# Nanobody variants against an Oleomonas cavernae hydrolase-fold protein

The target is an alpha/beta hydrolase fold-3 domain-containing protein from Oleomonas cavernae, possibly just one domain of it.

Target sequence: MTVIQAAIRPSPLDDDAREGIRVMRHPIERPDGSALDLRAYLPACWGTARPALCRLAAGGAADDRLARRLAALLGCVVVSVDYARGPDGPLPQALDDCYAGLAWLHSQTALLKVDPHRVAVAAPAREGGLALALLRLARRRRVFPIVCALRIETLDDLQSL

Starting nanobody: EVQLVESGGGLVQAGGSLRLSCAASGFPVSRASMYWYRQAPGKEREWVAAIFRSGKTVYADSVKGRFTISRDNSKNTVYLQMNSLKPEDTAVYYCNVLPRGEGGLILSYWGQGTQVTVSS

The predicted pose of the binder on its target:
């Protein structure tokens, strides 16, 4: 059992229809000097210890819309990591990008009103290998807790949770 | 110990300018990415500008072209030059640092904030 699964139950949808999700950006410097872009999707204030998803996604309008819907429906903070990728999928530095995003999320749990023990990794099926790699790395280092990894391609995937 | 002290806030008319300072101690600003955030009444804190260790600067869309982040390594201080101020820029401005990058123990340090009020 995971605390994320207990917190994932759908809630009334009135806020996402009105775009009530606030998005906060935070750029991180990569070792090569380029910027890694993080986007935190913040549901309307509802408590002080919310669950969070560290989401590994390709970006774009569809991913932005899904992240907003997840935050609204689950009452969770979603941090989307715009990891390095090429035409054939994640680049070699992608895992480090994802870990940096996870580290940032944990460094900001007070600001984001996140319970640091209710953080999961979420990714579409295409990024499952990257999500598993991140979970294994985080568990090996034992610095930033992760409850589980979730496959979330669409909102319908929430039914199987 | 890491400390950040913001200063330079105040009341200014729309269209005016202010320069904020963030004096840092406990680490050299040249070896960290430094951030300005702001928080308007009743709203969540939001990122405004960043200066990376490399010297590269990045800005939120709402302030691009009007605000400039810079640093003076000899004074261990980061600045935010704010021009063409709008009432929407009214907020408490916070300096922020992540002294460790992507892989180590991460502690996020914040200053106490400095109030900027832009009258119409």
């Amino acid at each position: 059992m995971t605390v994320i699964q207990a917190a994932i139950r759908p809630s009334p949808l009135d806020d996402d229809a009105r775009e009530g999700i606030r998005v906060m950006r935070h750029p991180i410097e990569r070792p090569d000097g380029s910027a890694l872009d993080l986007r935190a999707y913040l549901p309307a204030c509802w408590g002080t210890a919310r669950p969070a998803l560290c989401r590994l996604a390709a970006g774009g309008a569809a991913d932005d819309r899904l992240a907003r819907r997840l935050a609204a429906l689950l009452g969770c903070v979603v941090v989307s990591v715009d990891y390095a990728r090429g035409p054939d999928g994640p680049l070699p530095q992608a895992l480090d990008d994802c870990y940096a995003g996870l580290a940032w999320l944990h460094s900001q749990t007070a600001l984001l009103k996140v319970d640091p023990h209710r953080v999961a990794v979420a990714a579409p099926a295409r990024e499952g290998g990257l999500a598993l790699a991140l979970l294994r790395l985080a568990r090996r280092r034992r610095v930033f807790p992760i409850v589980c990894a979730l496959r979330i391609e669409t909102l319908d995937d929430l039914q199987s949770l | 110990e890491v400390q950040l002290v913001e200063s330079g806030g105040g009341l200014v008319q729309a269209g005016g300018s202010l320069r904020l300072s963030c004096a840092a101690s406990g680490f050299p600003v040249s070896r960290a990415s430094m951030y300005w955030y702001r928080q308007a009444p009743g709203k969540e804190r939001e990122w405004v500008a960043a200066i990376f260790r490399s010297g590269k600067t990045v800005y939120a869309d709402s302030v691009k072209g009007r605000f400039t982040i810079s640093r003076d390594n000899s004074k261990n201080t980061v600045y935010l030059q704010m021009n063409s101020l709008k009432p929407e820029d009214t907020a408490v401005y916070y300096c922020n640092v992540l002294p460790r990058g992507e892989g180590g123990l991460i502690l996020s340090y914040w200053g106490q904030g400095t109030q900027v009020t832009v009258s119409s």

Residues are numbered sequentially along each chain, without an antibody scheme. All structures and outcomes here are computed, and none has been checked by experiment.

The starting design lies along a target strand running from R22 to R30. Binder Y35, Y37, W47 and F52 cover the stretch around target H26 and P27, while binder S33, R53 and S54 hydrogen-bond to target E29. On a neighboring target helix, CDR3 residues I106 and S108 meet A103, S107 and Q108, and framework residues R45 and W110 rest against target L111. This design begins as the current lead, and every swap is in the binder.

## 1. Y35L/F52P

In CDR1, Y35 lies against target H26 and P27 and hydrogen-bonds to the P27 backbone. In CDR2, F52 covers target P27, I28, E29 and A35. The calculation strongly disfavors the variant, and no reliable placement emerges. Leucine cannot supply the hydrogen bond, and proline may distort CDR2, but their effects cannot be separated.

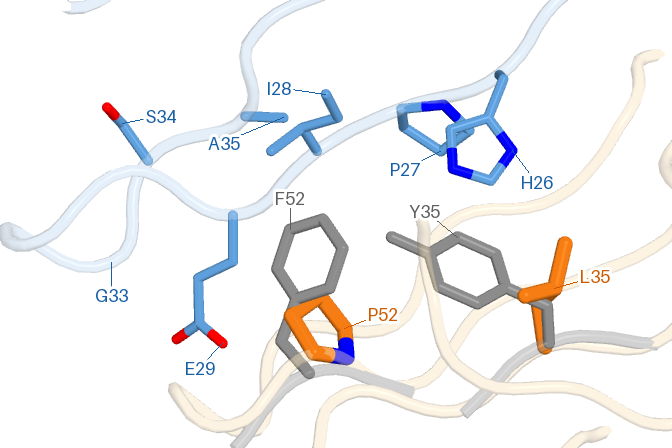
F52P and Y35L, laid onto the earlier design's pose near target H26 to E29, with old side chains gray, new ones orange and target residues blue. These views use one predicted model apiece and draw its polar contacts as dashes; the text goes by what most predictions agree on, which may be fewer bonds.

## 2. Y35W/K56T

Y35 again gives up its place by target H26 and P27, while CDR2 residue K56 only grazes target G33, S34 and A35. Predicted affinity falls. W35 keeps the backbone bond, adds one to target H26 and leans on I28, but binder V58 loses target P27. The larger ring may shift the surrounding fit, though T56 could also contribute.

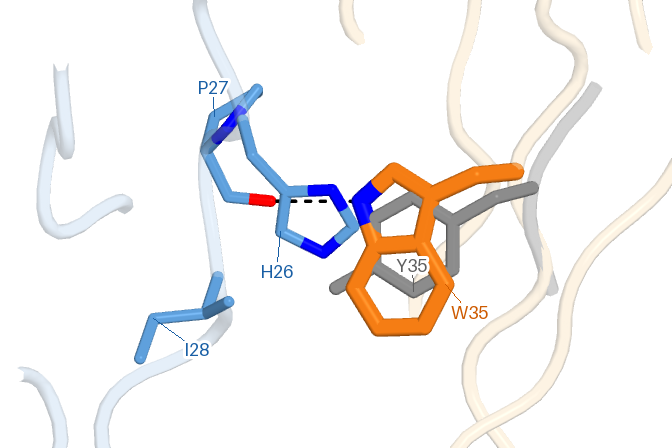
Y35W beside target H26, P27 and I28.

## 3. L98T/S108I

Both positions are in CDR3. L98 brushes target H26, W104, S107 and Q108, and S108 sits against target S107 and hydrogen-bonds to Q108. The pair is predicted to be harmful. T98 stays marginal, and I108 retains the target S107 contact without the hydrogen bond. Losing the serine hydroxyl is a plausible cost, even though binder R100 gains a bond to the target E29 backbone.

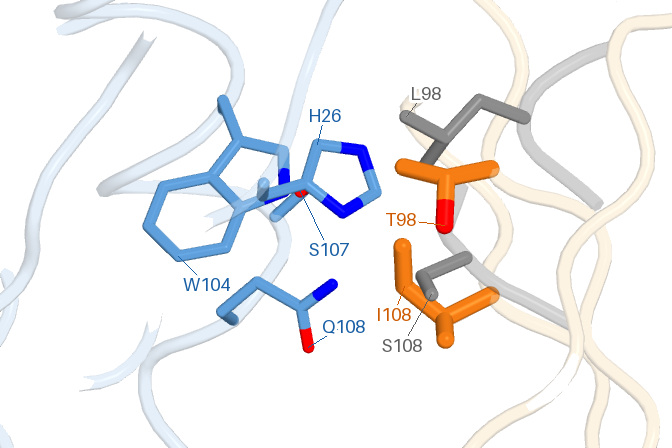
L98T and S108I near target H26, W104, S107 and Q108.

## 4. A50L/I106W

A50 in CDR2 just reaches target P27, while I106 in CDR3 nestles against target A103, S107 and F144. Predicted affinity falls sharply. L50 presses on target P27, but W106 holds only A103. Binder Y35 stops lying against P27, and S54 lets go of target E29. The added bulk probably pushes the surfaces out of register.

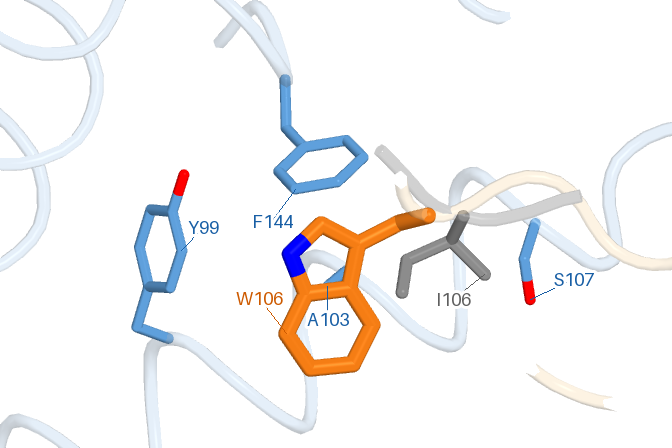
I106W among target Y99, A103, S107 and F144.

## 5. S54K/E102D

S54 in CDR2 bonds to target E29 through backbone and side chain, whereas E102 in CDR3 has no consistent partner. The swaps are predicted to be harmless but no improvement, so the current lead stays. K54 keeps the backbone bond, bonds to the target P31 backbone and lies along D32 and G33. D102 skims target Y99 and R141. The new contacts may merely offset the lost serine bond.

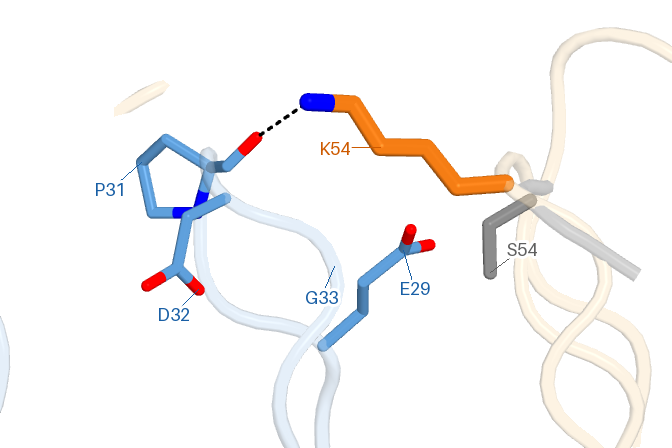
S54K with target E29, P31, D32 and G33.

## 6. G103L/L105I

In CDR3, G103 makes no steady contact and L105 only grazes target V143. The calculation favors this variant, which becomes the current lead.

L103 settles against target R141 and V143, and its backbone hydrogen-bonds to target Y99 and R141. I105 closes onto target V143, and binder I106 gains target W104. Burying this largely nonpolar patch likely outweighs what is lost along the strand, including the S54 side-chain bond to target E29. Neither swap can be credited alone.

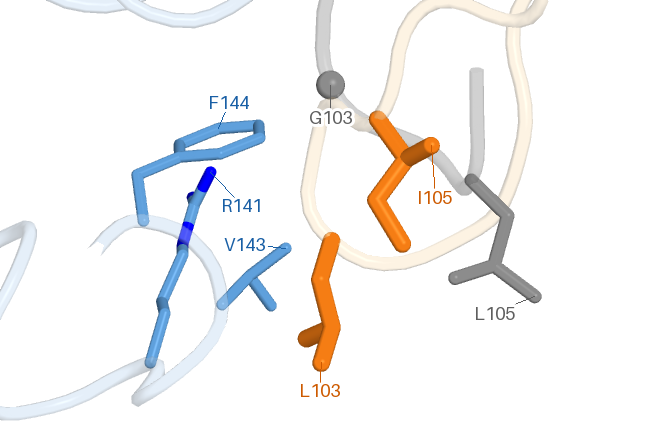
G103L and L105I near target R141, V143 and F144, with the earlier binder laid onto the variant's pose.

## 7. R53Y/S108N

In the current lead, CDR2 residue R53 bonds to target E29 through its backbone, and S108 bonds to target Q108. The variant is predicted to destabilize the complex. Those bonds survive, but binder L103 loses its bond to target Y99, and binder E46 its salt bridge to target R22. Removing a positive charge near target E29 may matter, although the local contacts do not explain the result.

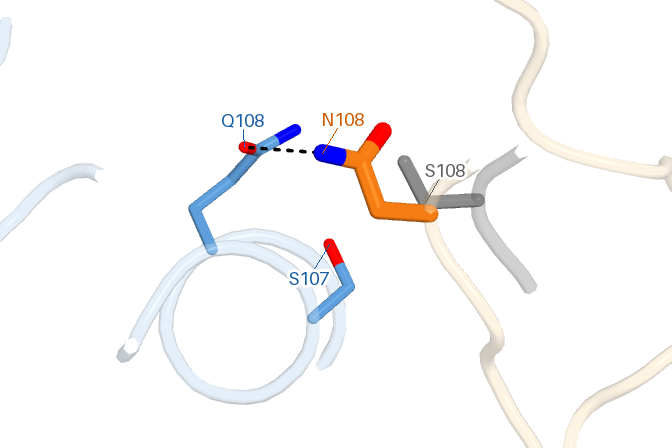
S108N beside target S107 and Q108.

## 8. Y35E/G104S

Y35 rests on target H26 and bonds to the P27 backbone. CDR3 residue G104 lightly contacts target Y99, A103, R141 and F144. A large drop in predicted affinity follows. E35 bonds to target H26 but gives up the ring contact and backbone bond, while S104 merely brushes target V143. Binder S33 also loses target E29. A charged side chain seems a poor substitute for the ring, and serine may reshape CDR3.

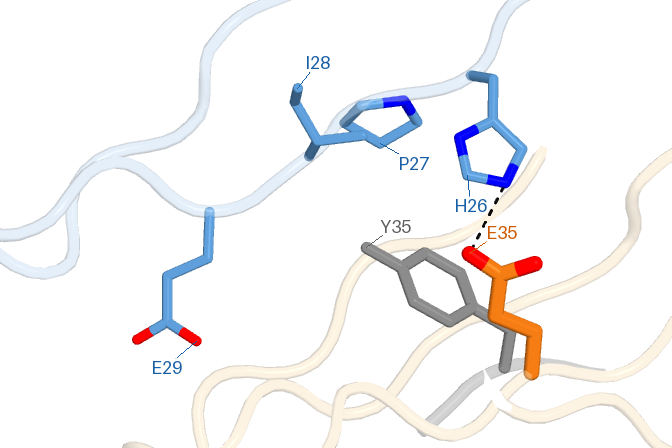
Y35E near target H26, P27, I28 and E29.

## 9. A50T/G104A

A50 sits at the edge of target P27, and G104 lies close to target Y99 and R141. The pair is predicted to be very harmful. T50 remains marginal. A104 contacts target Y99, but neighboring L103 loses its hold on target R141. Even a methyl group may disturb a loop that relies on glycine's small size and backbone freedom, though T50 is not ruled out.

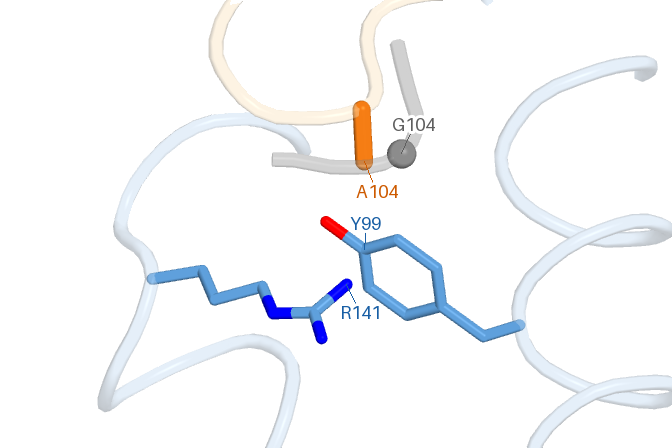
G104A with target Y99 and R141.

## 10. F52D/G104N

F52 spans target P27 to E29 and A35, while G104 skirts the target helix at Y99 and A103. The variant is heavily disfavored by the calculation, which cannot place it with confidence. Aspartate would put a negative charge near target E29 and remove nonpolar cover, and asparagine may crowd the CDR3 loop.

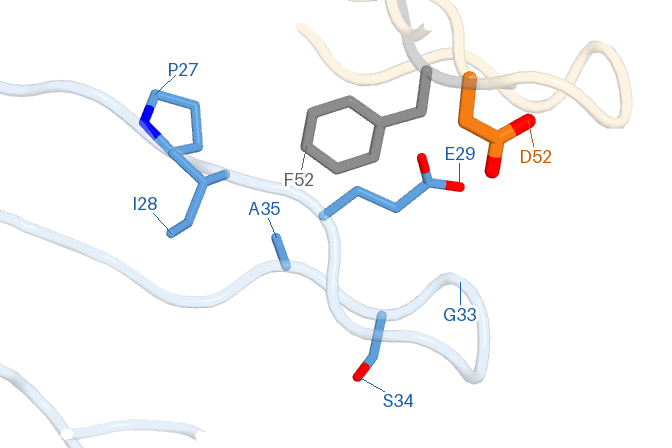
F52D by target P27, I28, E29 and A35.

## 11. Y35V/L103E

Y35 holds target H26 and the P27 backbone. L103 leans on target R141 and V143, with backbone bonds to Y99 and R141. Predicted affinity falls steeply. V35 keeps only target H26, and E103 scarcely reaches V143. No salt bridge forms with target R141, which suggests that this spot suits nonpolar contact better than a complementary charge.

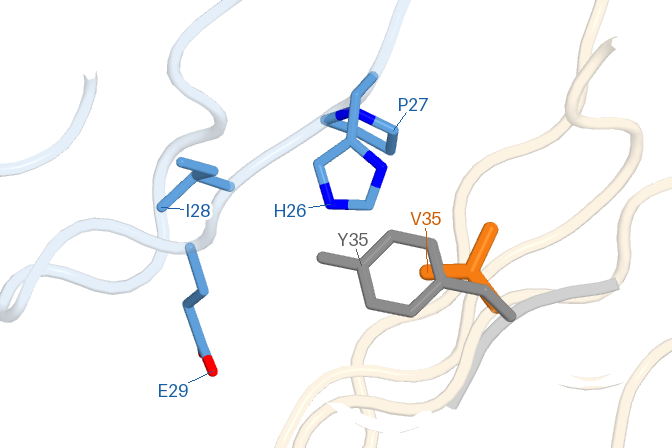
Y35V alongside target H26 to E29.

## 12. Y35L/S108R

Y35 and S108 hydrogen-bond to the target P27 backbone and target Q108, respectively. Replacing them is predicted to destabilize the complex severely, and the pose is too uncertain to read contacts from. As in variant 1, leucine lacks tyrosine's reach and hydroxyl. Arginine may also be too long for the space beside the helix.

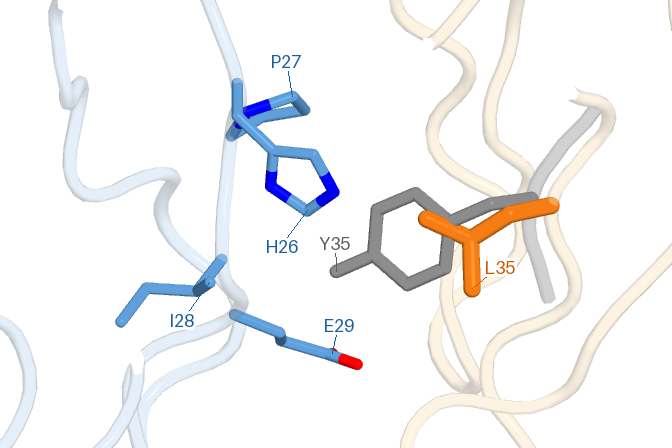
Y35L near target H26, P27, I28 and E29.

## 13. S54K/P99L

S54 now holds target E29 only through its backbone, and CDR3 residue P99 has no stable target contact. Predicted affinity rises, and the variant becomes the current lead.

K54 keeps the E29 bond and extends along target D32 and G33, bonding to the P31 backbone. L99 has no regular partner, so any effect is probably indirect, through loop shape. Lysine may cost less here than in variant 5, since the serine side-chain bond is already gone, but neither swap is isolated.

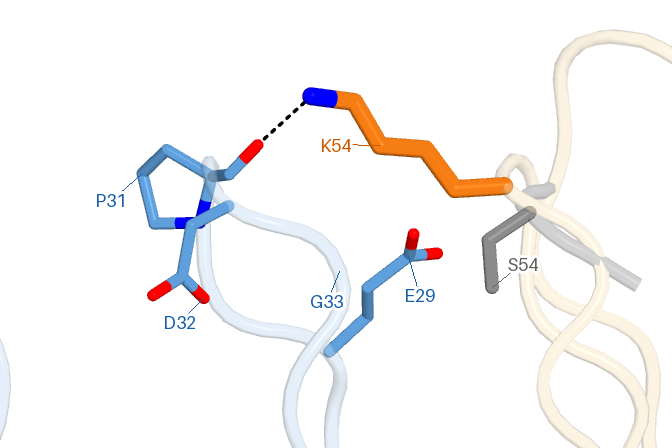
S54K against target E29, P31, D32 and G33.

## 14. F52W/L98P

F52 covers target P27, I28, E29 and A35, while L98 grazes target I28, W104 and Q108. The calculation disfavors the pair. W52 loses target A35, P98 makes no steady contact, and K54 comes away from target E29, P31 and D32. The bigger ring may displace CDR2, while proline could alter the base of CDR3.

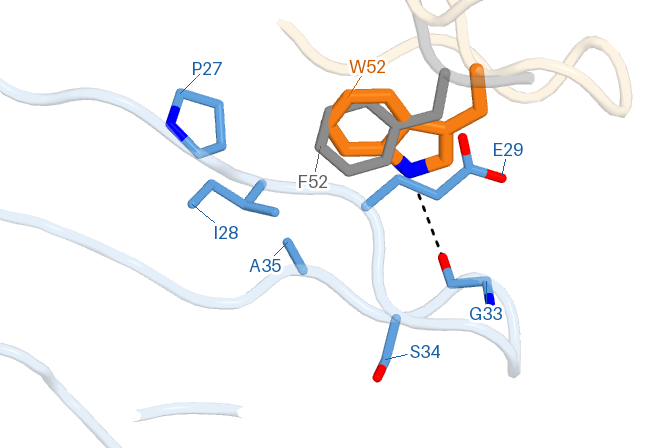
F52W over target P27, I28, E29 and A35.

## 15. K54S/R100M

K54 bonds to target E29 and the P31 backbone and touches D32 and G33. In CDR3, R100 bonds to the target E29 backbone. Predicted affinity is essentially unchanged, and the current lead is kept. S54 retains only its backbone bond to E29, and M100 has no consistent contact. The lost interactions appear dispensable, which cautions against crediting lysine for variant 13.

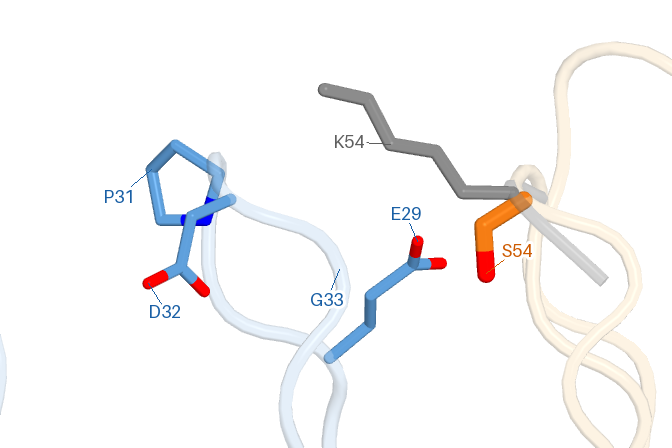
K54S near target E29, P31, D32 and G33.

## 16. F52L/I106L

F52 lies across the target strand, and I106 fits against target A103, W104 and S107. These conservative swaps are predicted to be harmful. L52 keeps target E29 and A35 but loses P27 and I28, while L106 loses target S107. Binder S33 also releases target E29. Shape therefore seems to matter as well as hydrophobicity.

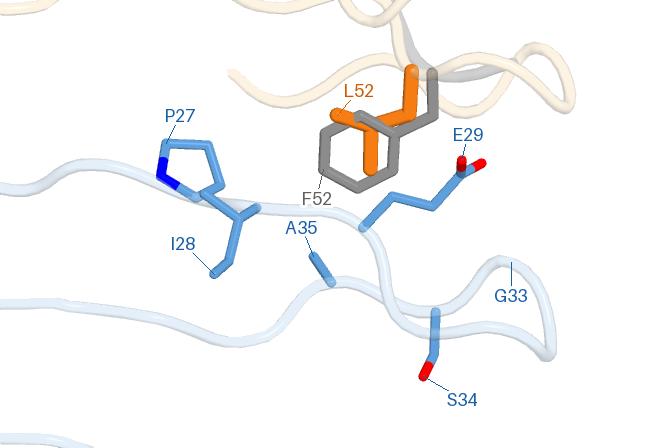
F52L with target P27, I28, E29 and A35.

## 17. F52Q/L103P

F52 contacts target P27 to E29 and A35, while L103 rests on target R141 and V143 and bonds to Y99. The variant is predicted to destabilize the complex greatly. Q52 keeps only target E29, P103 hardly reaches its neighbors on the target, and K54 loses most of its hold. A new bond from binder G104 to target Y99 does not compensate, probably because nonpolar cover shrinks at both sites.

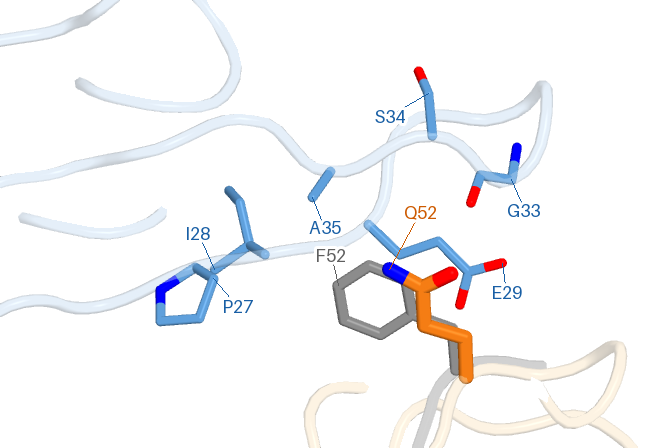
F52Q beside target P27, I28, E29 and A35.

## The final design

The best design is variant 13, which carries S54K/P99L/G103L/L105I. Its predicted affinity is far above that of the start, and its interface is modelled with confidence.

Final sequence: EVQLVESGGGLVQAGGSLRLSCAASGFPVSRASMYWYRQAPGKEREWVAAIFRKGKTVYADSVKGRFTISRDNSKNTVYLQMNSLKPEDTAVYYCNVLLRGELGIILSYWGQGTQVTVSS

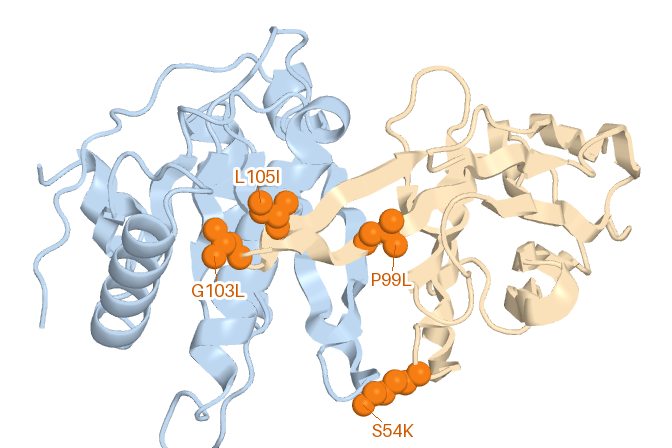
The whole final complex, with the target pale blue, the binder pale orange and side chains that differ from the start as orange spheres.

## What this target wants

Along the target strand, the predictions favor aromatic cover with well-placed hydrogen bonds. Binder Y35 bonds to the target P27 backbone, F52 spans P27 to E29, and Y37 and W47 meet H26 and R25. Every variant replacing Y35 or F52 fares worse, even with tryptophan. Target E29 takes polar partners from binder S33 and R53, while position 54 accepts serine or lysine.

On the helical side, the predictions favor a nonpolar CDR3: L103 and I105 against target R141, V143 and F144, glycine between them, and I106 against target A103, W104 and S107. Small, polar S108 suits target Q108, and framework R45 and W110 cover target L111.

The calculations argue against any side chain at binder position 104, extra bulk at 50 or 106, acidic residues at 35, 52 or 103, and proline at 52, 98 or 103. Because every swap is made in a pair, these preferences for single positions remain inferences.